# Side-chain substitutions in a minibinder for a Bacillales sigma factor

The target is a sigma factor from Bacillales, possibly a single domain of it: MELDEVYSRYRTLLFSIAYRMLGSVTHAEDLVQDTFVTLQQKAIHQEEGYIRDLKAYAESLRTAVLII

The starting binder has 94 residues: MSKEEEEKKIEELIDELAEEFGDELYKIADMVVKGVDKEEIIKEKRKLIKKMFIAGIERAIKKGKSEEEAEYSLLIMFKAAEIYFEYLKEKLKS

In silico complex, binder last:
Amino acid sequence: MELDEVYSRYRTLLFSIAYRMLGSVTHAEDLVQDTFVTLQQKAIHQEEGYIRDLKAYAESLRTAVLII
Amino acid sequence: MSKEEEEKKIEELIDELAEEFGDELYKIADMVVKGVDKEEIIKEKRKLIKKMFIAGIERAIKKGKSEEEAEYSLLIMFKAAEIYFEYLKEKLKS
């Protein structure tokens, strides 16, 4: 599962949830975009905490995140 | 998933949300009950919702969930959060 595929699948869902919670199109759009930017940065850098604790299992998770 | 399985999942999620996000949910519920300015409430809600989005998506990626399973997990997490938030607001009014 690629992160770009995650963005595509979740955009409508995340906006729906954000709008329900915030009541504002502008805030909801900004929040969804901000979330994706943060996830993209984490995936590129591979936050050390994710990798250190789950090395053997992380190979499966890393494959799911890094599948291009 | 049966209604009974969904309700059990929601109860488990509420326990998890209380542990992981309880302080933030409590803070926001308290702001609402006290009549804090709506824009300040939205600012705190944005911070929490972002954390919850990231946590839910990262868990789905780490567990290798299918697209449909990941979407359902996110929806049910926020459903559980709404239920817990209403409970906190009622508790704070008493």
């Amino acid at each position: 599962m690629e992160l770009d595929e995650v963005y595509s699948r979740y955009r409508t869902l995340l906006f729906s949830i954000a709008y329900r919670m915030l009541g504002s199109v502008t805030h909801a759009e900004d929040l969804v975009q901000d979330t994706f930017v943060t996830l993209q940065q984490k995936a590129i850098h591979q936050e050390e905490g994710y990798i250190r604790d789950l090395k053997a299992y992380a190979e499966s998770l890393r494959t799911a995140v890094l599948i291009i | 998933m049966s209604k009974e399985e969904e309700e059990k999942k929601i109860e488990e999620l509420i326990d998890e949300l209380a542990e992981e996000f309880g302080d933030e949910l409590y803070k926001i519920a308290d702001m609402v009950v006290k009549g804090v300015d709506k824009e300040e409430i939205i600012k705190e809600k944005r911070k929490l919702i972002k954390k919850m989005f990231i946590a839910g998506i990262e868990r789905a990626i780490k567990k290798g969930k299918s697209e449909e399973e990941a979407e359902y997990s996110l929806l049910i997490m926020f459903k559980a959060a709404e239920i817990y938030f209403e409970y906190l607001k009622e508790k704070l009014k008493s």

The binder's second and third helices lie against a helical face of the target. There the target offers a hydrophobic patch, including L13, L14, I17, M21, L22 and L31, bordered by polar residues such as R20, H27, D34 and K42.

All structures and effects here come from a prediction model, and real binding may differ. Each variant is compared with the parent sequence, the best design up to that point, and its substitutions are carried forward only where stated.

## R46K and F85L

Binder R46 touches target L22 and hydrogen-bonds to H27, while binder F85 has no stable target contact. What follows from R46K with F85L?

Predicted affinity is essentially unchanged. K46 keeps both partners, reaches target L31 and forms a salt bridge with D30, while L85 stays out of the interface. One long, positive side chain apparently stands in for another.

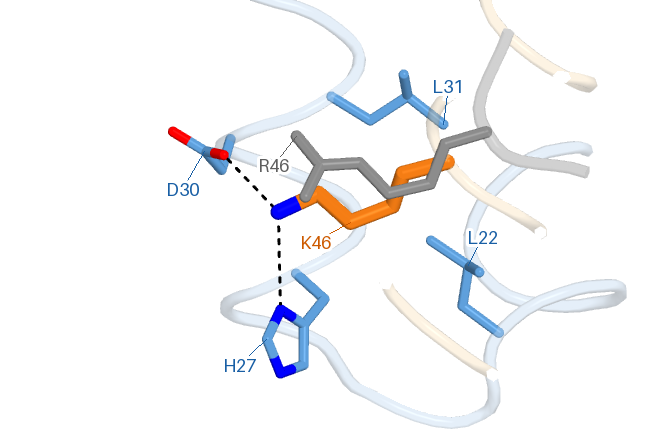
R46K beside target L22, H27, D30 and L31, with the old side chain gray, the new one orange and target residues blue. Here and below, any dashes link polar atoms that lie close in one sampled model; the discussion ignores those that don't recur across predictions.

## I42F and I54Y

Binder I42 rests against target H27, and binder I54 against T38 and K42. How do I42F and I54Y fare?

The variant ranks far worse. The model cannot place the binder reliably, so there are no new contacts to interpret. Aromatic bulk may be hard to fit at one or both positions.

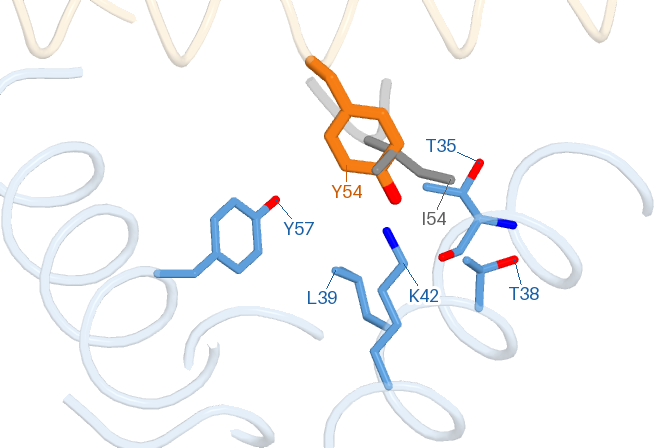
I54Y with target T35, T38, L39, K42 and Y57.

## A60I and A70G

Neither A60 nor A70 of the binder holds a lasting target contact. What do A60I and A70G do?

Together they are predicted to boost binding, and this variant becomes the parent sequence. I60 meets target Y10 and G70 grazes it, although binder R46 loses its hydrogen bond to H27 and binder E58 leaves Y50. Plausibly isoleucine gives the Y10 ring a hydrophobic surface while glycine leaves it room, but their contributions cannot be separated.

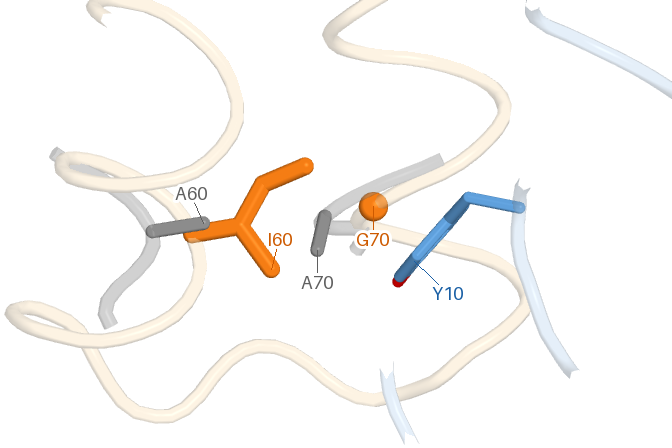
A70G and A60I around target Y10.

## E58A and I60V

Binder E58 forms a salt bridge with target K42, and binder I60 touches Y10. What is the effect of E58A with I60V?

The ranking hardly moves. The binder repositions, with V60 still on target Y10 and A58 against L54, and its first helix picks up target L61, T63 and I68. Either the salt bridge matters little or the new contacts offset its loss.

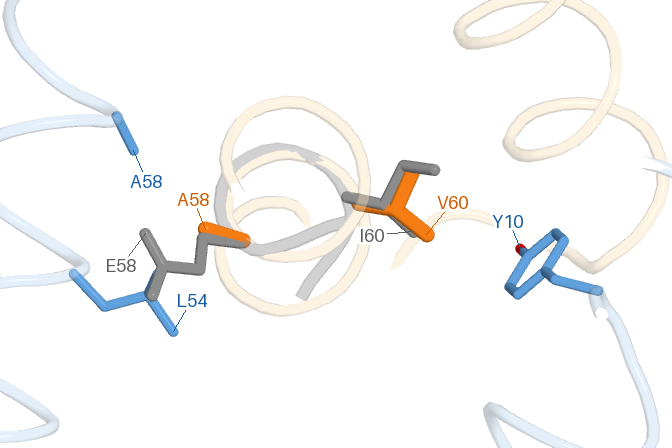
E58A and I60V with target Y10, L54 and A58, the old binder overlaid on the new pose.

## I49S and F53L

Binder I49 contacts target M21, L22 and L31, and binder F53 sits among L14, I17, A18, L31 and T35. How does the interface respond to I49S and F53L?

Predicted affinity falls sharply. The binder moves, S49 only brushes target M21 and L31, and L53 retains just L31. A small polar residue and a smaller hydrophobe probably leave the central patch poorly covered.

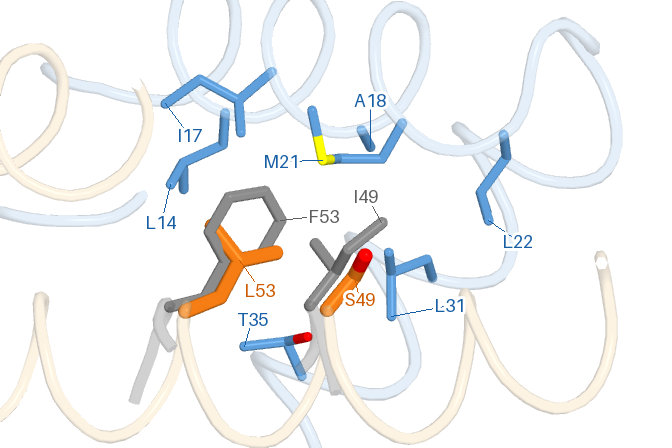
F53L and I49S with target L14, I17, A18, M21, L22, L31 and T35.

## G70Y and E71I

Binder G70 grazes target Y10, and binder E71 lies along Y10 and L13. What comes of G70Y with E71I?

The pair is expected to hurt badly. Neither new residue keeps a stable target contact, and binder I60, I61 and E67 lose target Y10, V6 and R9, respectively. A tyrosine in place of glycine may crowd this end of the interface apart.

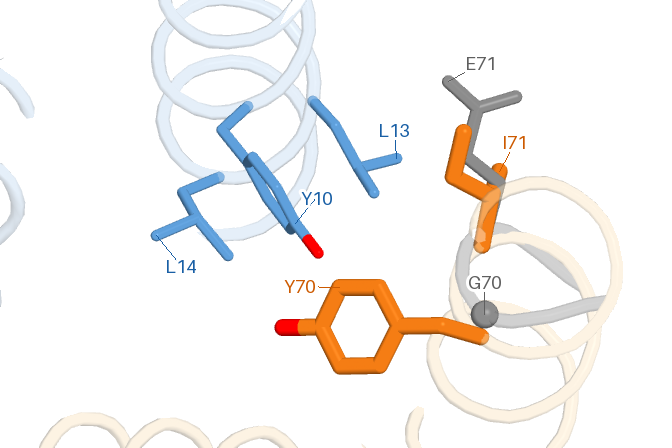
E71I and G70Y near target Y10, L13 and L14, the old binder overlaid on the new pose.

## K45R and E67Y

Binder K45 touches target L22 and hydrogen-bonds to the M21 backbone, while binder E67 lies against R9. Where do K45R and E67Y leave the design?

It is about level with the parent sequence by the score. R45 keeps target L22 but lacks the hydrogen bond. Y67 touches target R9 and Y10, adding a backbone hydrogen bond to Y10, as binder E71 loses that residue. Gains and losses may cancel.

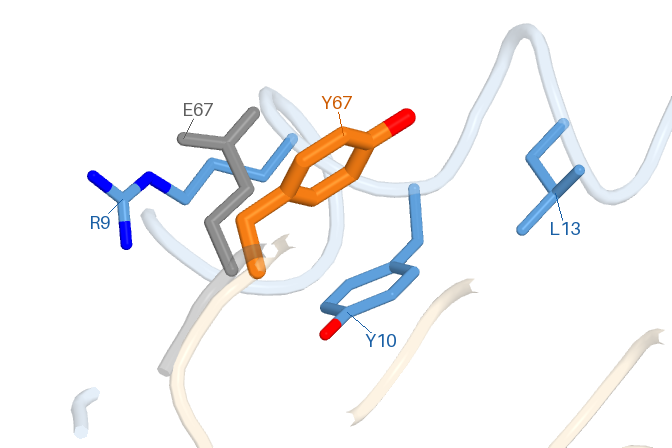
E67Y with target R9, Y10 and L13.

## R46H and F78L

In the current parent sequence, R46 contacts target D30 and L31 and forms a salt bridge with D34, and F78 covers target I17 and M21. What happens with R46H and F78L?

They are predicted to diminish binding greatly. In an altered pose, H46 keeps the same target neighbors with a hydrogen bond replacing the salt bridge, while L78 loses M21. Reduced hydrophobic coverage, the lost charge pair, or both may be responsible.

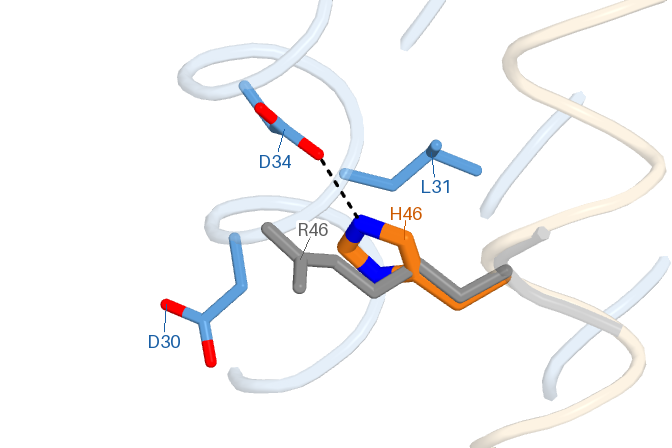
R46H with target D30, L31 and D34, the old binder overlaid on the new pose.

## R46V and I54T

Binder R46 pairs with target D34, and binder I54 now rests on T38 and L39. How do R46V and I54T compare?

This variant ranks worse. V46 touches only target L22, and T54 makes glancing contact with T35, T38, L39 and K42. Valine cannot hydrogen-bond to aspartate through its side chain, and threonine offers less nonpolar surface than isoleucine, so either could contribute.

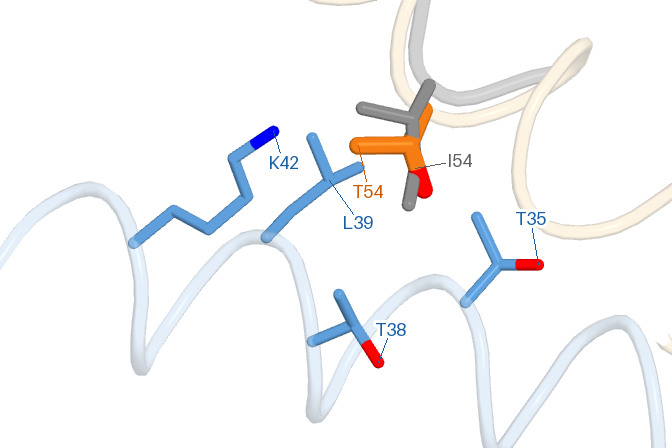
I54T with target T35, T38, L39 and K42.

## F53V and E67H

Binder F53 spans the central patch, and binder E67 touches target R9. What do F53V and E67H bring?

Predicted affinity falls steeply. H67 gains a hydrogen bond to target R9, but V53 reaches only L14 and T35, the binder shifts, and its I60 leaves target Y10. Valine is probably too small to fill the space the ring occupied.

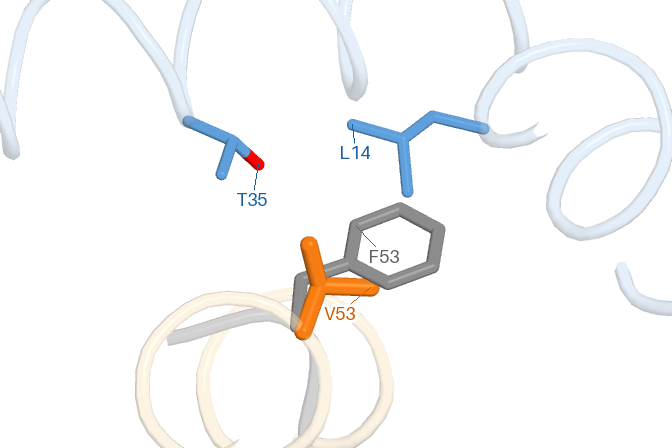
F53V with target L14 and T35, the old binder overlaid on the new pose.

## R46Q and E82R

Binder R46 has a salt bridge to target D34, and binder E82 has one to R20 while also touching M21. What results from R46Q with E82R?

The variant is inferior by the score. Q46 turns to target L22 and H27, hydrogen-bonding to the H27 backbone, and R82 scarcely meets R20. Both salt bridges are gone, and placing arginine opposite arginine likely adds repulsion.

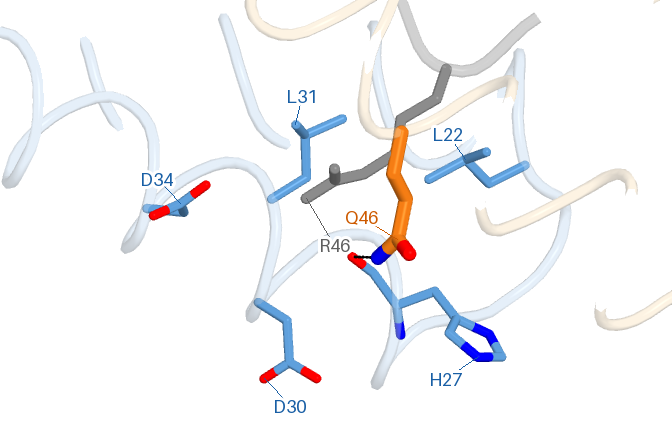
R46Q with target L22, H27, D30, L31 and D34.

## I42V and F78M

Binder I42 touches target H27, and binder F78 touches I17 and M21. How do I42V and F78M perform?

They are expected to hurt substantially. Both new residues keep the same partners, so local contacts do not explain the drop, though farther away binder I60 and I61 lose target Y10 and V6. Flexible methionine may be a poorer support than a rigid ring.

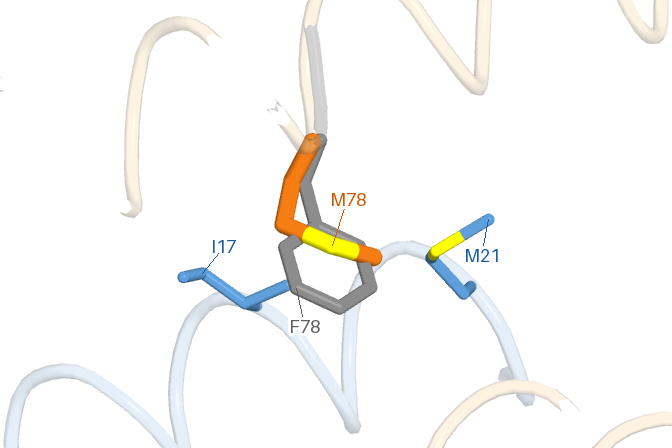
F78M with target I17 and M21, the old binder overlaid on the new pose.

## G70A and L74I

Binder G70 lies just within reach of target Y10, and binder L74 contacts Y10, L13 and L14. What do G70A and L74I change?

Predicted affinity falls. A70 now touches target Y10, but binder I74 and I60 both lose it, and binder I61 loses V6. The added methyl group, or isoleucine's branch near the backbone, may disturb the fit around the tyrosine.

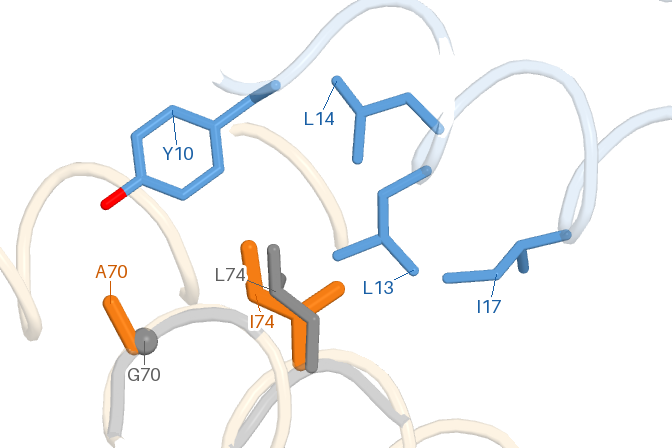
L74I and G70A with target Y10, L13, L14 and I17, the old binder overlaid on the new pose.

## I57A and L74F

Binder I57 contacts target V6, F36 and L39, and binder L74 contacts Y10, L13 and L14. What is the result of I57A with L74F?

The design ranks much worse. The binder sits differently, with A57 against target Y57 and F74 against target L14, Y57 and L61. Shrinking one hydrophobe and enlarging another seems to spoil the match in shape.

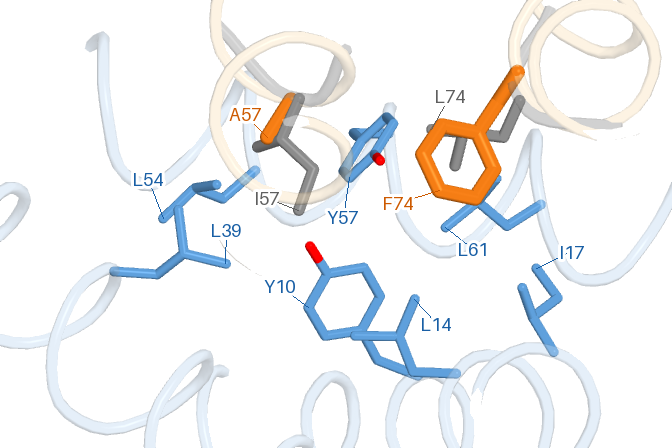
L74F and I57A with target Y10, L14, I17, L39, L54, Y57 and L61, the old binder overlaid on the new pose.

## F53Y and I57V

Binder F53 lies between target L14, I17, A18, L31 and T35, with binder I57 a turn away on V6, F36 and L39. What about F53Y and I57V?

These are predicted to diminish binding severely. In a changed pose, Y53 hydrogen-bonds to the backbone of target Y10 and touches L13, L14 and I17, abandoning A18, L31 and T35. V57 meets only target Y10. The hydroxyl may be unwelcome in the largely nonpolar pocket, though the shorter valine could also matter.

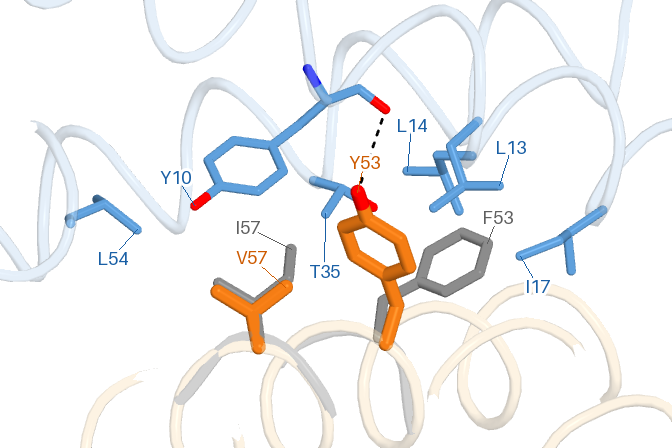
F53Y and I57V with target Y10, L13, L14, I17, T35 and L54, the old binder overlaid on the new pose.

## K50G and G70M

Binder K50 lies along target L31, forms a salt bridge with D34 and hydrogen-bonds to T38, while binder G70 skims Y10. How do K50G and G70M affect the complex?

The pair is expected to hurt. The binder is displaced, G50 hardly reaches target L31, and M70 meets target Y57. Glycine removes the lysine's polar links and tends to destabilize helices, while methionine may crowd the region around target Y10.

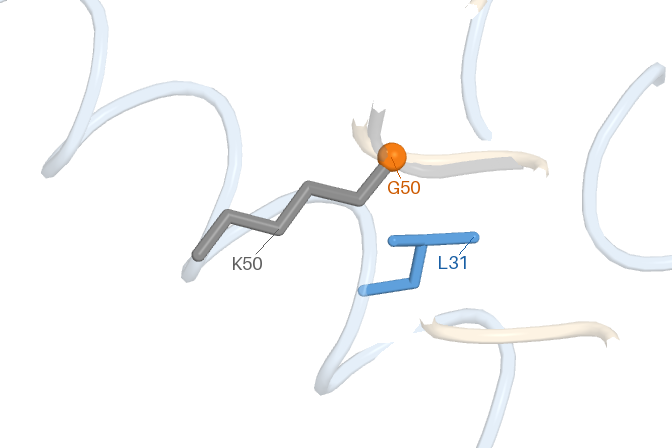
K50G with target L31, the old binder overlaid on the new pose.

## F53Q and I57A

Binder F53 occupies the central pocket, and binder I57 touches target V6, F36 and L39. What follows from F53Q with I57A?

The variant is far inferior by the score. The binder settles differently, with Q53 touching target L14 and hydrogen-bonding to T35, and A57 against target Y57. The new hydrogen bond probably cannot repay the lost hydrophobic packing.

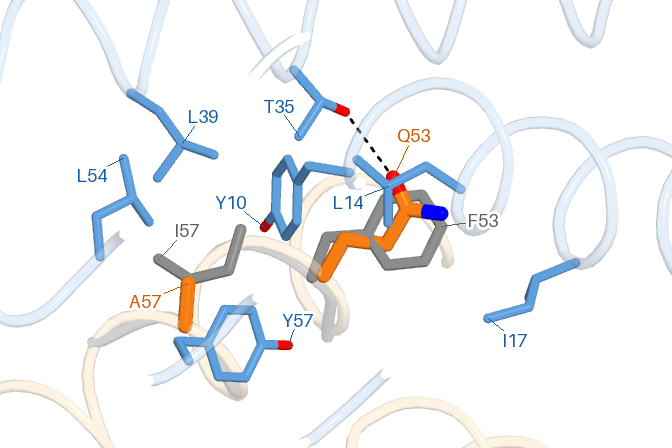
F53Q and I57A with target Y10, L14, I17, T35, L39, L54 and Y57, the old binder overlaid on the new pose.

## R46Y and E67Q

Binder R46 contacts target D30 and L31 and pairs with D34, and binder E67 rests on R9. How do R46Y and E67Q fare?

Predicted affinity rises, and this variant becomes the parent sequence. Y46 lies against target D30 and L31, hydrogen-bonding to D34 and the D30 backbone. Q67 stays on target R9, binder S66 gains a backbone hydrogen bond to Y10, and binder E58 reaches L39. Tyrosine plausibly combines a broad packing surface with a well-placed hydroxyl. Histidine also bonded to D34 in a much poorer variant, so that bond alone is no guarantee, and E67Q may share the credit.

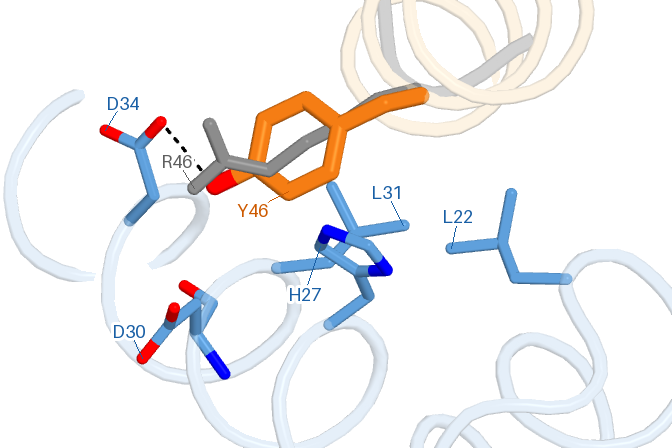
R46Y with target L22, H27, D30, L31 and D34.

## The resulting design

The best design carries R46Y, A60I, E67Q and A70G: MSKEEEEKKIEELIDELAEEFGDELYKIADMVVKGVDKEEIIKEKYKLIKKMFIAGIERIIKKGKSQEEGEYSLLIMFKAAEIYFEYLKEKLKS

It ranks far better than the starting binder, and its interface is predicted with confidence.

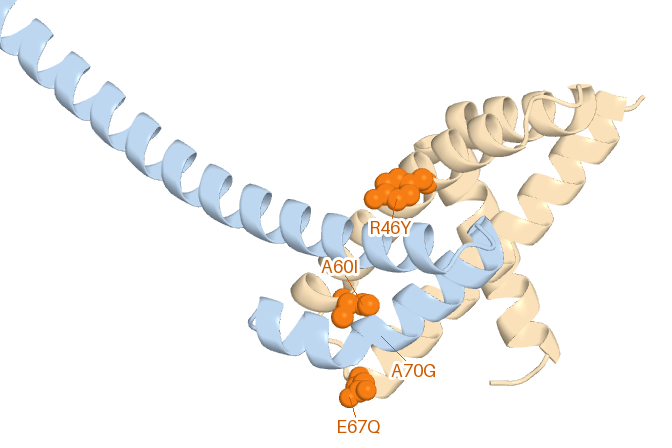
The whole final complex, with the target pale blue, the binder pale orange and side chains that differ from the start as orange spheres.

## What this target wants from a binder

Because substitutions come in pairs, preferences at single positions are inferences. The predictions favor a hydrophobic center, with binder F53 among target L14, I17, A18, L31 and T35, and binder F78 over I17 and M21. Every variant replacing either phenylalanine ranks far worse. Around them, the favored binder has aliphatic I49, I54, I57 and L74.

Near target Y10, the predictions favor a branched hydrophobe at binder position 60 and glycine at 70. At the polar rim they favor binder Y46 and K50 facing target D30, D34 and T38, and binder E82 opposite target R20. Binder positions 45, 58, 67 and 85 appear more tolerant.

The changes to avoid, on these predictions, are smaller or more polar residues in the hydrophobic center, added bulk at binder positions 70 and 74, aromatic rings at 42 and 54 together, and a positive charge facing target R20.